# Fitting a minibinder to a Streptomyces regulator

The starting design is a 63-residue minibinder that rests its second and third helices against a helix and adjoining loop of the target, a helix-turn-helix transcriptional regulator from Streptomyces.

Target sequence: MTAPVQVGLPQTSGGPAPTLTERELNVLQRVANGASYVMLAAEWHIAEVTVRGYGLRVMRKLGASSITHAVLLACHAGILDGRPRRHGDHAGYAAHMYRGEEPCDACHAGELEYRAGLRARNAMKAHAA

Starting design: MRRELEEAAREAAKDGNVEMARDFEAVVIMLNNATSPDEIRETEELGMDLYEMYLRARRAAAQ

Structure prediction before any mutation:
Amino acid sequence: MTAPVQVGLPQTSGGPAPTLTERELNVLQRVANGASYVMLAAEWHIAEVTVRGYGLRVMRKLGASSITHAVLLACHAGILDGRPRRHGDHAGYAAHMYRGEEPCDACHAGELEYRAGLRARNAMKAHAA
Amino acid sequence: MRRELEEAAREAAKDGNVEMARDFEAVVIMLNNATSPDEIRETEELGMDLYEMYLRARRAAAQ
Repeated sequence: MTAPVQVGLPQTSGGPAPTLTERELNVLQRVANGASYVMLAAEWHIAEVTVRGYGLRVMRKLGASSITHAVLLACHAGILDGRPRRHGDHAGYAAHMYRGEEPCDACHAGELEYRAGLRARNAMKAHAA
Repeated sequence: MRRELEEAAREAAKDGNVEMARDFEAVVIMLNNATSPDEIRETEELGMDLYEMYLRARRAAAQ
């Protein structure tokens, strides 16, 4: 649950925070990792104004006064992990799931091993009791 | 609302707030390209929120 933040823009009335679309989340993630709107526009073969529009929608949805402020708020709310992407373990799997992404093959494998380890440890605890 | 957003872009540019000037210009273009009533309403709401943010930033700079 994202609490309303009174920085820059007034919050809309008190419903649940709106969910970011896939493109909006991608803009936020890329900007958090140093991309500019111009770079994304070139990469995606769309107008910069279109990318800036995604950024404005992110700012409104998060109650941010700038796209940089939106990155900070997103990290605090757990929408973004401010660290480089992790792969091949439970943490990497969880990051994919948080972002609404399909986990990559390495993260699928790591999560299966993690779950198997939990089952084995729980069986040991039960046996030892 | 297009005319007001264009004026806001010019005001922000004169204040040296280049990013908000570009933001206002972007909303004008989005309004020009909007085709559905929902898209028009969403874009107008975005423009209104952006203008309130600009006024707040301007008031803070004057203090």

On binder helix 2, Glu19 and Asp23 form salt bridges with target Arg52, while Ala26, Ile29 and Met30 lie against target Arg52, Val49 and Gly53, respectively. On helix 3, Glu42 and Glu45 pair with target Arg57 and Arg60, Leu46 sits among those arginines and target Leu56, and Met53 reaches target Met59 and Ser65.

All structures and outcomes here are computed predictions, not laboratory measurements. Each mutant is built from and compared with the template, the best design so far.

## 1. E19V

Is it true that E19V and the template are predicted to bind about equally?

No, the mutant is predicted to bind worse. Valine cannot keep binder Glu19's salt bridge to target Arg52, a plausible cause, although the mutant's placement is uncertain.

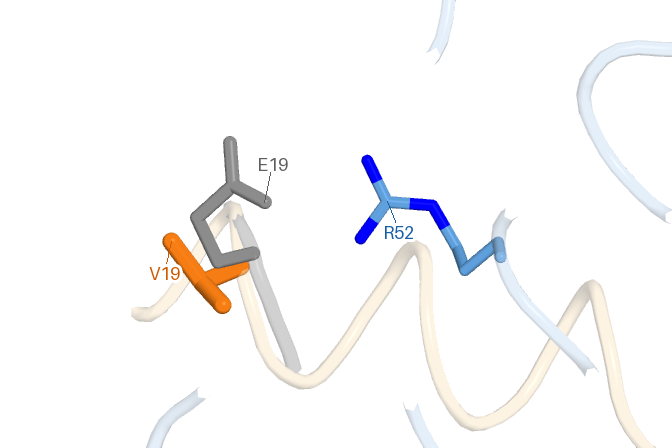
E19V overlaid on the template's pose, with the old side chain gray, the new one orange and target Arg52 blue. In every panel, a dashed line is a polar contact in that particular model; only those that persist from model to model count as bonds in the text.

## 2. L46I

Could L46I cost the binder some of its grip?

No, the predicted grip tightens, and this becomes the template. Like leucine, isoleucine touches target Leu56, Arg57 and Arg60, while binder Met30 gains contact with target Arg57. Branching nearer the backbone may subtly improve the fit.

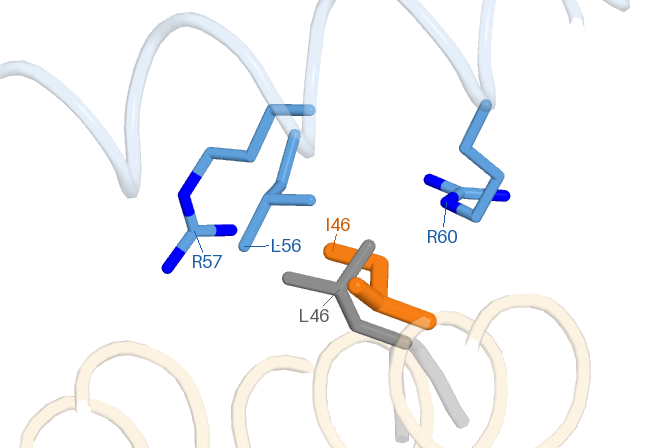
L46I with target Leu56, Arg57 and Arg60.

## 3. E19D

How does E19D alter the way the binder recognises the target?

Predicted recognition worsens, so Glu19 stays. Both acids form a salt bridge with target Arg52, leaving the difference unexplained by contacts. Perhaps the shorter aspartate reaches its partner less comfortably.

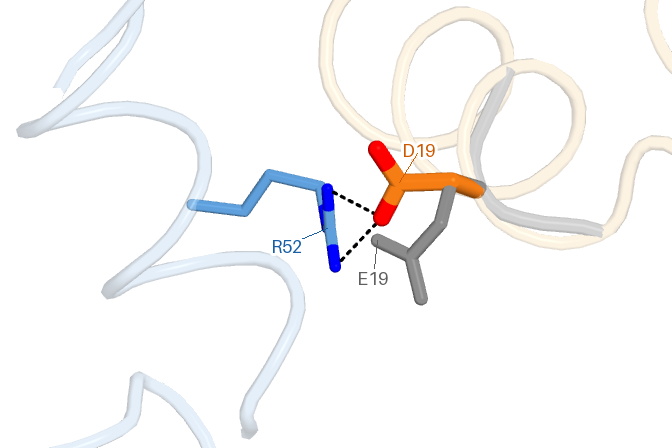
E19D with target Arg52, the template overlaid on the mutant's pose.

## 4. V28I

V28I leaves predicted binding about the same: true or false?

True. Neither side chain makes lasting contact with the target from this helix 2 position, so the extra carbon probably has little to do. The template keeps Val28.

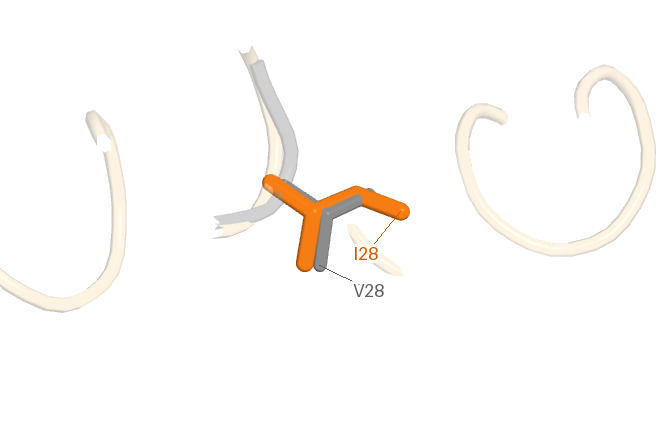
V28I, with no target residue near enough to draw.

## 5. V27Y+D49Y+L50W

Could V27Y+D49Y+L50W loosen the binder's hold?

Yes, the predicted hold weakens greatly. In the template, Val27 and Leu50 graze target Leu56, and Asp49 grazes target Arg60. Three large aromatics may crowd these margins, but the mutant has no reliable placement to confirm this.

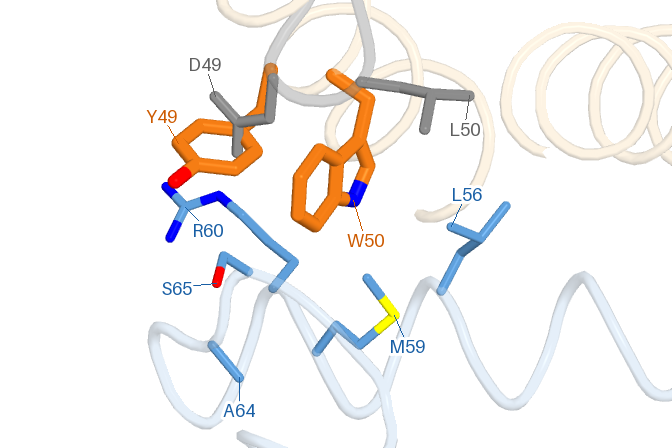
L50W and D49Y with target Leu56, Met59, Arg60, Ala64 and Ser65.

## 6. R22Y+T43S+E45R

What does R22Y+T43S+E45R do to recognition?

Predicted recognition becomes far worse, with no convincing bound arrangement. Binder Arg22 lies against target Arg52 despite their like charges, Thr43 brushes target Arg57, and Glu45 pairs with target Arg60. Turning that last attraction into repulsion could hurt, though no mutation is tested alone.

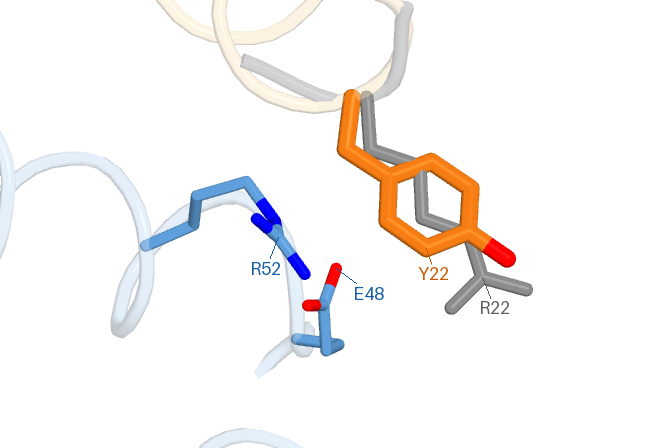
R22Y overlaid on the template's pose, with target Glu48 and Arg52.

## 7. R22E+D23M+I46V

Is R22E+D23M+I46V expected to bind about as well as the template?

No, it is expected to bind far worse, and its position is unresolved. Glutamate at 22 might attract target Arg52, but methionine removes binder Asp23's salt bridge to that residue. Valine also trims the side chain nestled against target Leu56, Arg57 and Arg60. The effects cannot be separated.

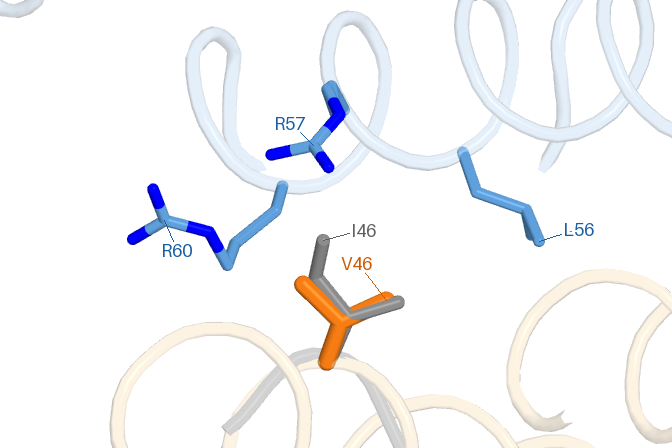
I46V overlaid on the template's pose, with target Leu56, Arg57 and Arg60.

## 8. D15E+A26I+M53E

Might D15E+A26I+M53E weaken the grip?

Yes, the modelled grip loosens sharply, leaving no dependable pose. Binder Asp15, on helix 1, has no steady partner, whereas Ala26 meets target Val49 and Arg52, and Met53 meets target Ser65. Bulk at 26 and charge at 53 are both possible culprits.

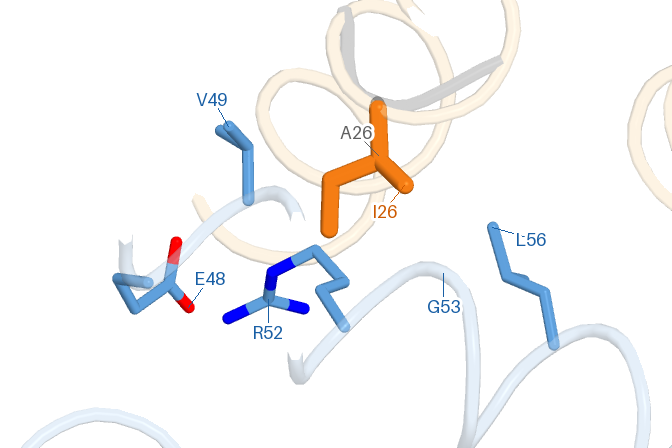
A26I overlaid on the template's pose, with target Glu48, Val49, Arg52, Gly53 and Leu56.

## 9. A26Q

How does A26Q affect recognition?

Predicted recognition deteriorates greatly, and the binder cannot be placed with confidence. Binder Ala26's methyl group already touches target Val49 and Arg52, suggesting that the helices approach too closely here to admit glutamine.

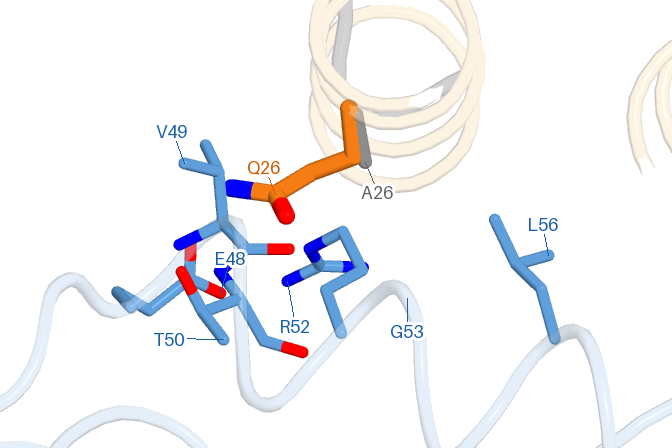
A26Q overlaid on the template's pose, with target Glu48, Val49, Thr50, Arg52, Gly53 and Leu56.

## 10. I29V+E45Q+M53Y

I29V+E45Q+M53Y matches the template in predicted binding: true or false?

False; it is predicted to bind better, and all three mutations are carried forward. Binder Val29 still touches target Val49, and Gln45 stays against target Arg60 without the salt bridge. Tyr53 covers target Ala64 as well as Ser65. Its broad ring may suit the loop, but the gain belongs to the set.

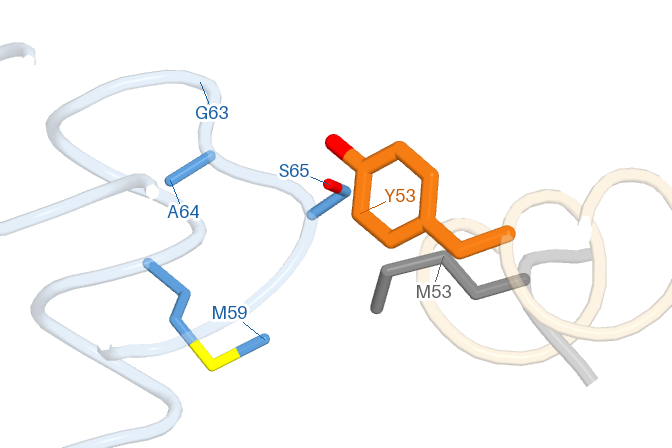
M53Y with target Met59, Gly63, Ala64 and Ser65.

## 11. D23N

Could D23N cost the binder some grip?

No, the predicted grip strengthens, and Asn23 joins the template. A hydrogen bond replaces the salt bridge to target Arg52, while packing against target Leu56 persists. A neutral amide may be easier than a charged acid to tuck beside that leucine.

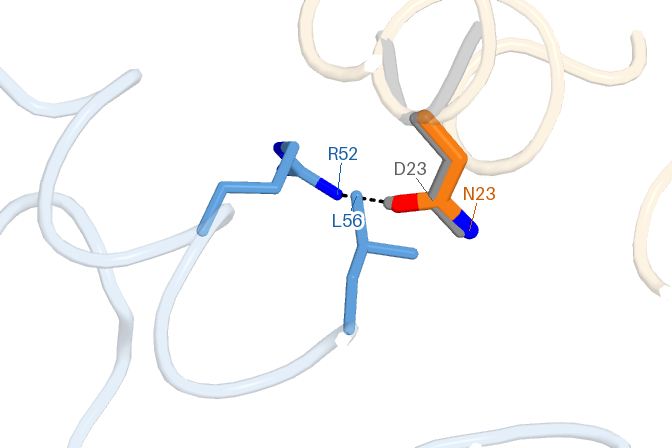
D23N with target Arg52 and Leu56.

## 12. N23T+E39R+Y53H

How does recognition respond to N23T+E39R+Y53H?

It is predicted to be far poorer, with no trustworthy pose. Threonine removes the amide bonded to target Arg52, and histidine offers target Ala64 and Ser65 a smaller ring. Binder Glu39, on helix 3, pairs with target Arg57 in the template, so arginine there may be repelled. Any of these could contribute.

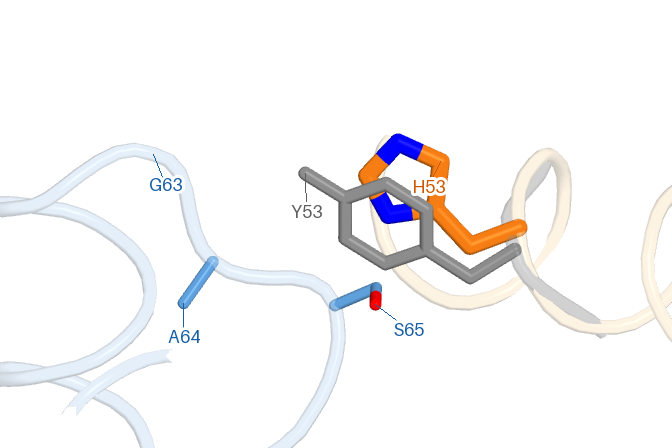
Y53H overlaid on the template's pose, with target Gly63, Ala64 and Ser65.

## 13. E19R+N23Q+E39Y

Are E19R+N23Q+E39Y and the template about equal in predicted binding?

No, the mutant falls far behind, and its placement is unclear. It removes the acids paired with target Arg52 and Arg57 and lengthens the hydrogen-bonding side chain at 23. Together, these probably make a poor match for a positively charged surface.

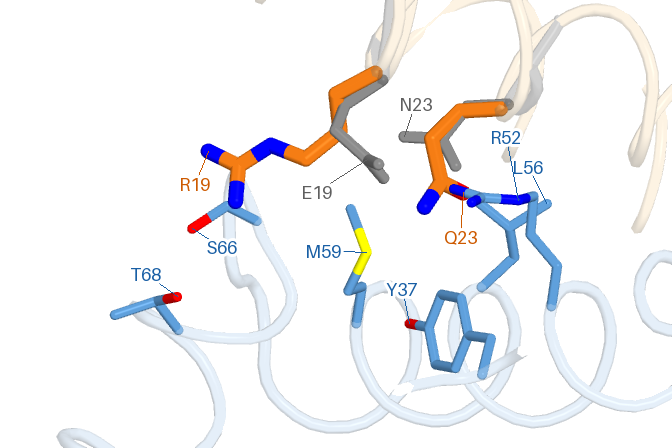
N23Q and E19R overlaid on the template's pose, with target Tyr37, Arg52, Leu56, Met59, Ser66 and Thr68.

## 14. Y53W

Might Y53W loosen the binder's hold?

No, the predicted hold stays much as before. Tryptophan keeps the packing against target Ala64 and Ser65 and adds a hydrogen bond to that alanine's backbone. The extra bond brings no clear benefit, so the template retains Tyr53.

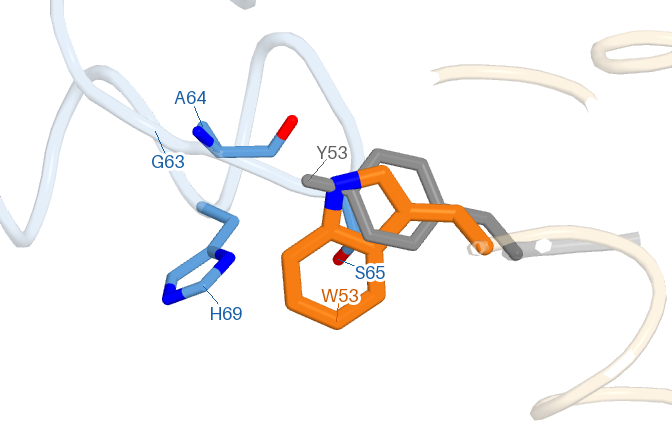
Y53W with target Gly63, Ala64, Ser65 and His69.

## 15. A26Y+E39L+Q45D

How does A26Y+E39L+Q45D change recognition?

Predicted recognition drops steeply, and no reliable complex emerges. Tyrosine may not fit where alanine meets target Arg52, leucine cannot form the salt bridge to target Arg57, and aspartate shortens and charges the side chain beside target Arg60. Their individual shares are unknown.

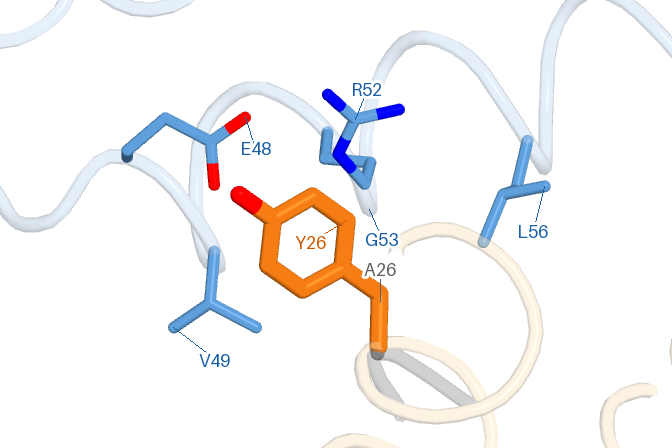
A26Y overlaid on the template's pose, with target Glu48, Val49, Arg52, Gly53 and Leu56.

## 16. A26P+Q45V+D49E

A26P+Q45V+D49E leaves predicted binding roughly unchanged: true or false?

False; predicted binding is far weaker and the pose uncertain. Proline lacks a backbone amide hydrogen and may distort helix 2 opposite target Arg52. Replacing binder Gln45 and Asp49, which respectively rest on and skim target Arg60, could also matter.

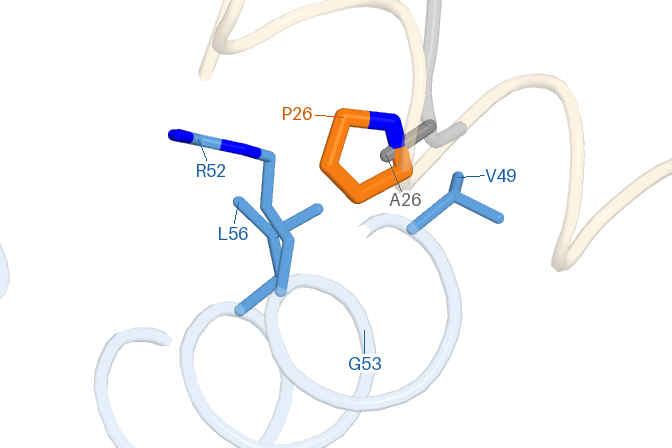
A26P overlaid on the template's pose, with target Val49, Arg52, Gly53 and Leu56.

## 17. Y53R

Could Y53R reduce the grip?

Yes, the predicted grip loosens greatly. Arginine touches target Ser65 and hydrogen-bonds to its backbone but loses tyrosine's contact with target Ala64. Binder Glu42 also loses its salt bridge to target Arg57. The new bond apparently cannot make up for these losses.

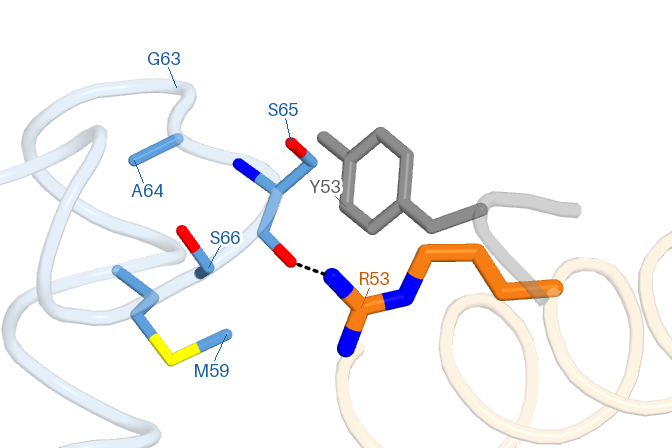
Y53R with target Met59, Gly63, Ala64, Ser65 and Ser66.

## 18. I46E

What happens to recognition with I46E?

Predicted recognition is far worse, with no credible placement. Binder Ile46 packs against target Leu56, Arg57 and Arg60. Although two arginines might seem to invite an acid, their hydrocarbon stems and the leucine probably form a patch that needs a nonpolar partner.

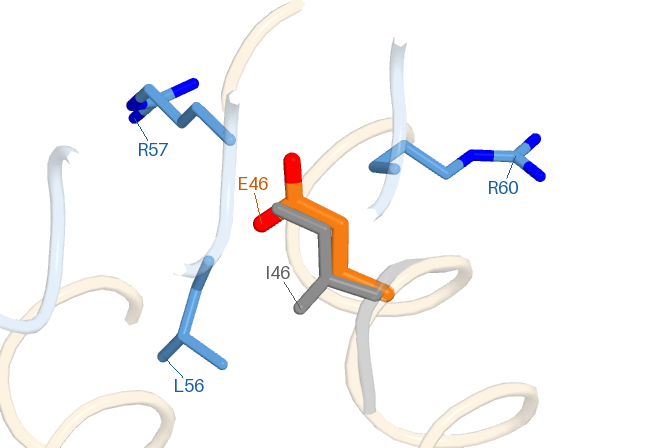
I46E overlaid on the template's pose, with target Leu56, Arg57 and Arg60.

## 19. E25R+Q45N+Y54F

Is E25R+Q45N+Y54F predicted to bind about as well as the template?

No, it is predicted to bind better, and all three mutations are kept. Binder Asn45 touches target Arg60 just as glutamine does, while positions 25 on helix 2 and 54 on helix 3 have no lasting target contact before or after. The contacts do not explain the gain.

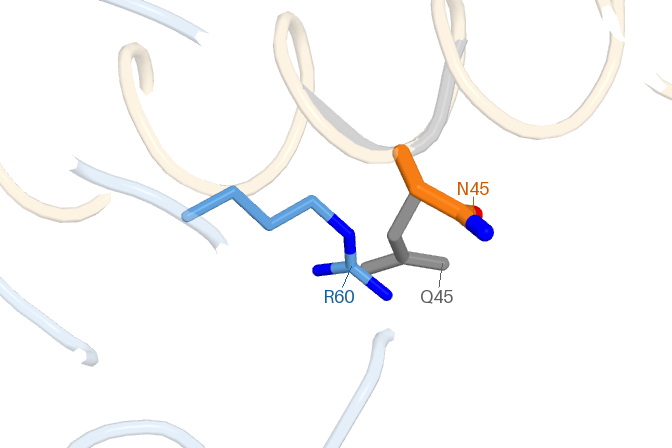
Q45N with target Arg60, the template overlaid on the mutant's pose.

## What this target wants from a binder

The best design is mutant 19, carrying D23N+E25R+I29V+E45N+L46I+M53Y+Y54F. It is predicted to bind far better than the starting design, with a confidently modelled interface.

Final design: MRRELEEAAREAAKDGNVEMARNFRAVVVMLNNATSPDEIRETENIGMDLYEYFLRARRAAAQ

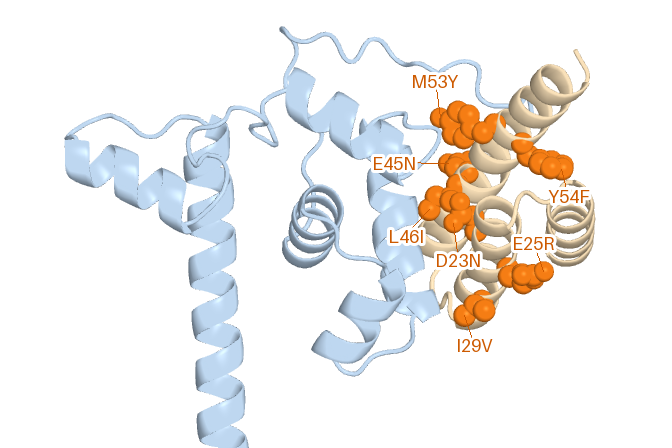
The final complex, with the target pale blue, the binder pale orange and side chains that differ from the start as orange spheres.

On binder helix 2, the predictions favor Glu19 for a salt bridge to target Arg52, Asn23 for a hydrogen bond to it, and small Ala26 against it. Nonpolar Val29 and Met30 continue the interface across target Val49, Gly53 and Arg57.

On helix 3, they favor hydrophobic Ile46 against target Leu56, Arg57 and Arg60, and tyrosine or tryptophan at 53 against target Ala64 and Ser65. In the final model, binder Leu50 also meets target Leu56, while binder Glu42 and Asp49 form salt bridges with target Arg60. A neutral amide serves at 45.

The predictions argue against shortening or neutralising binder Glu19, enlarging Ala26, and placing an acid at 46 or arginine at 53. Proline at 26, losing the acid at 39, arginine at 45 and aromatics at 27, 49 and 50 also merit caution, although each appears only alongside other mutations.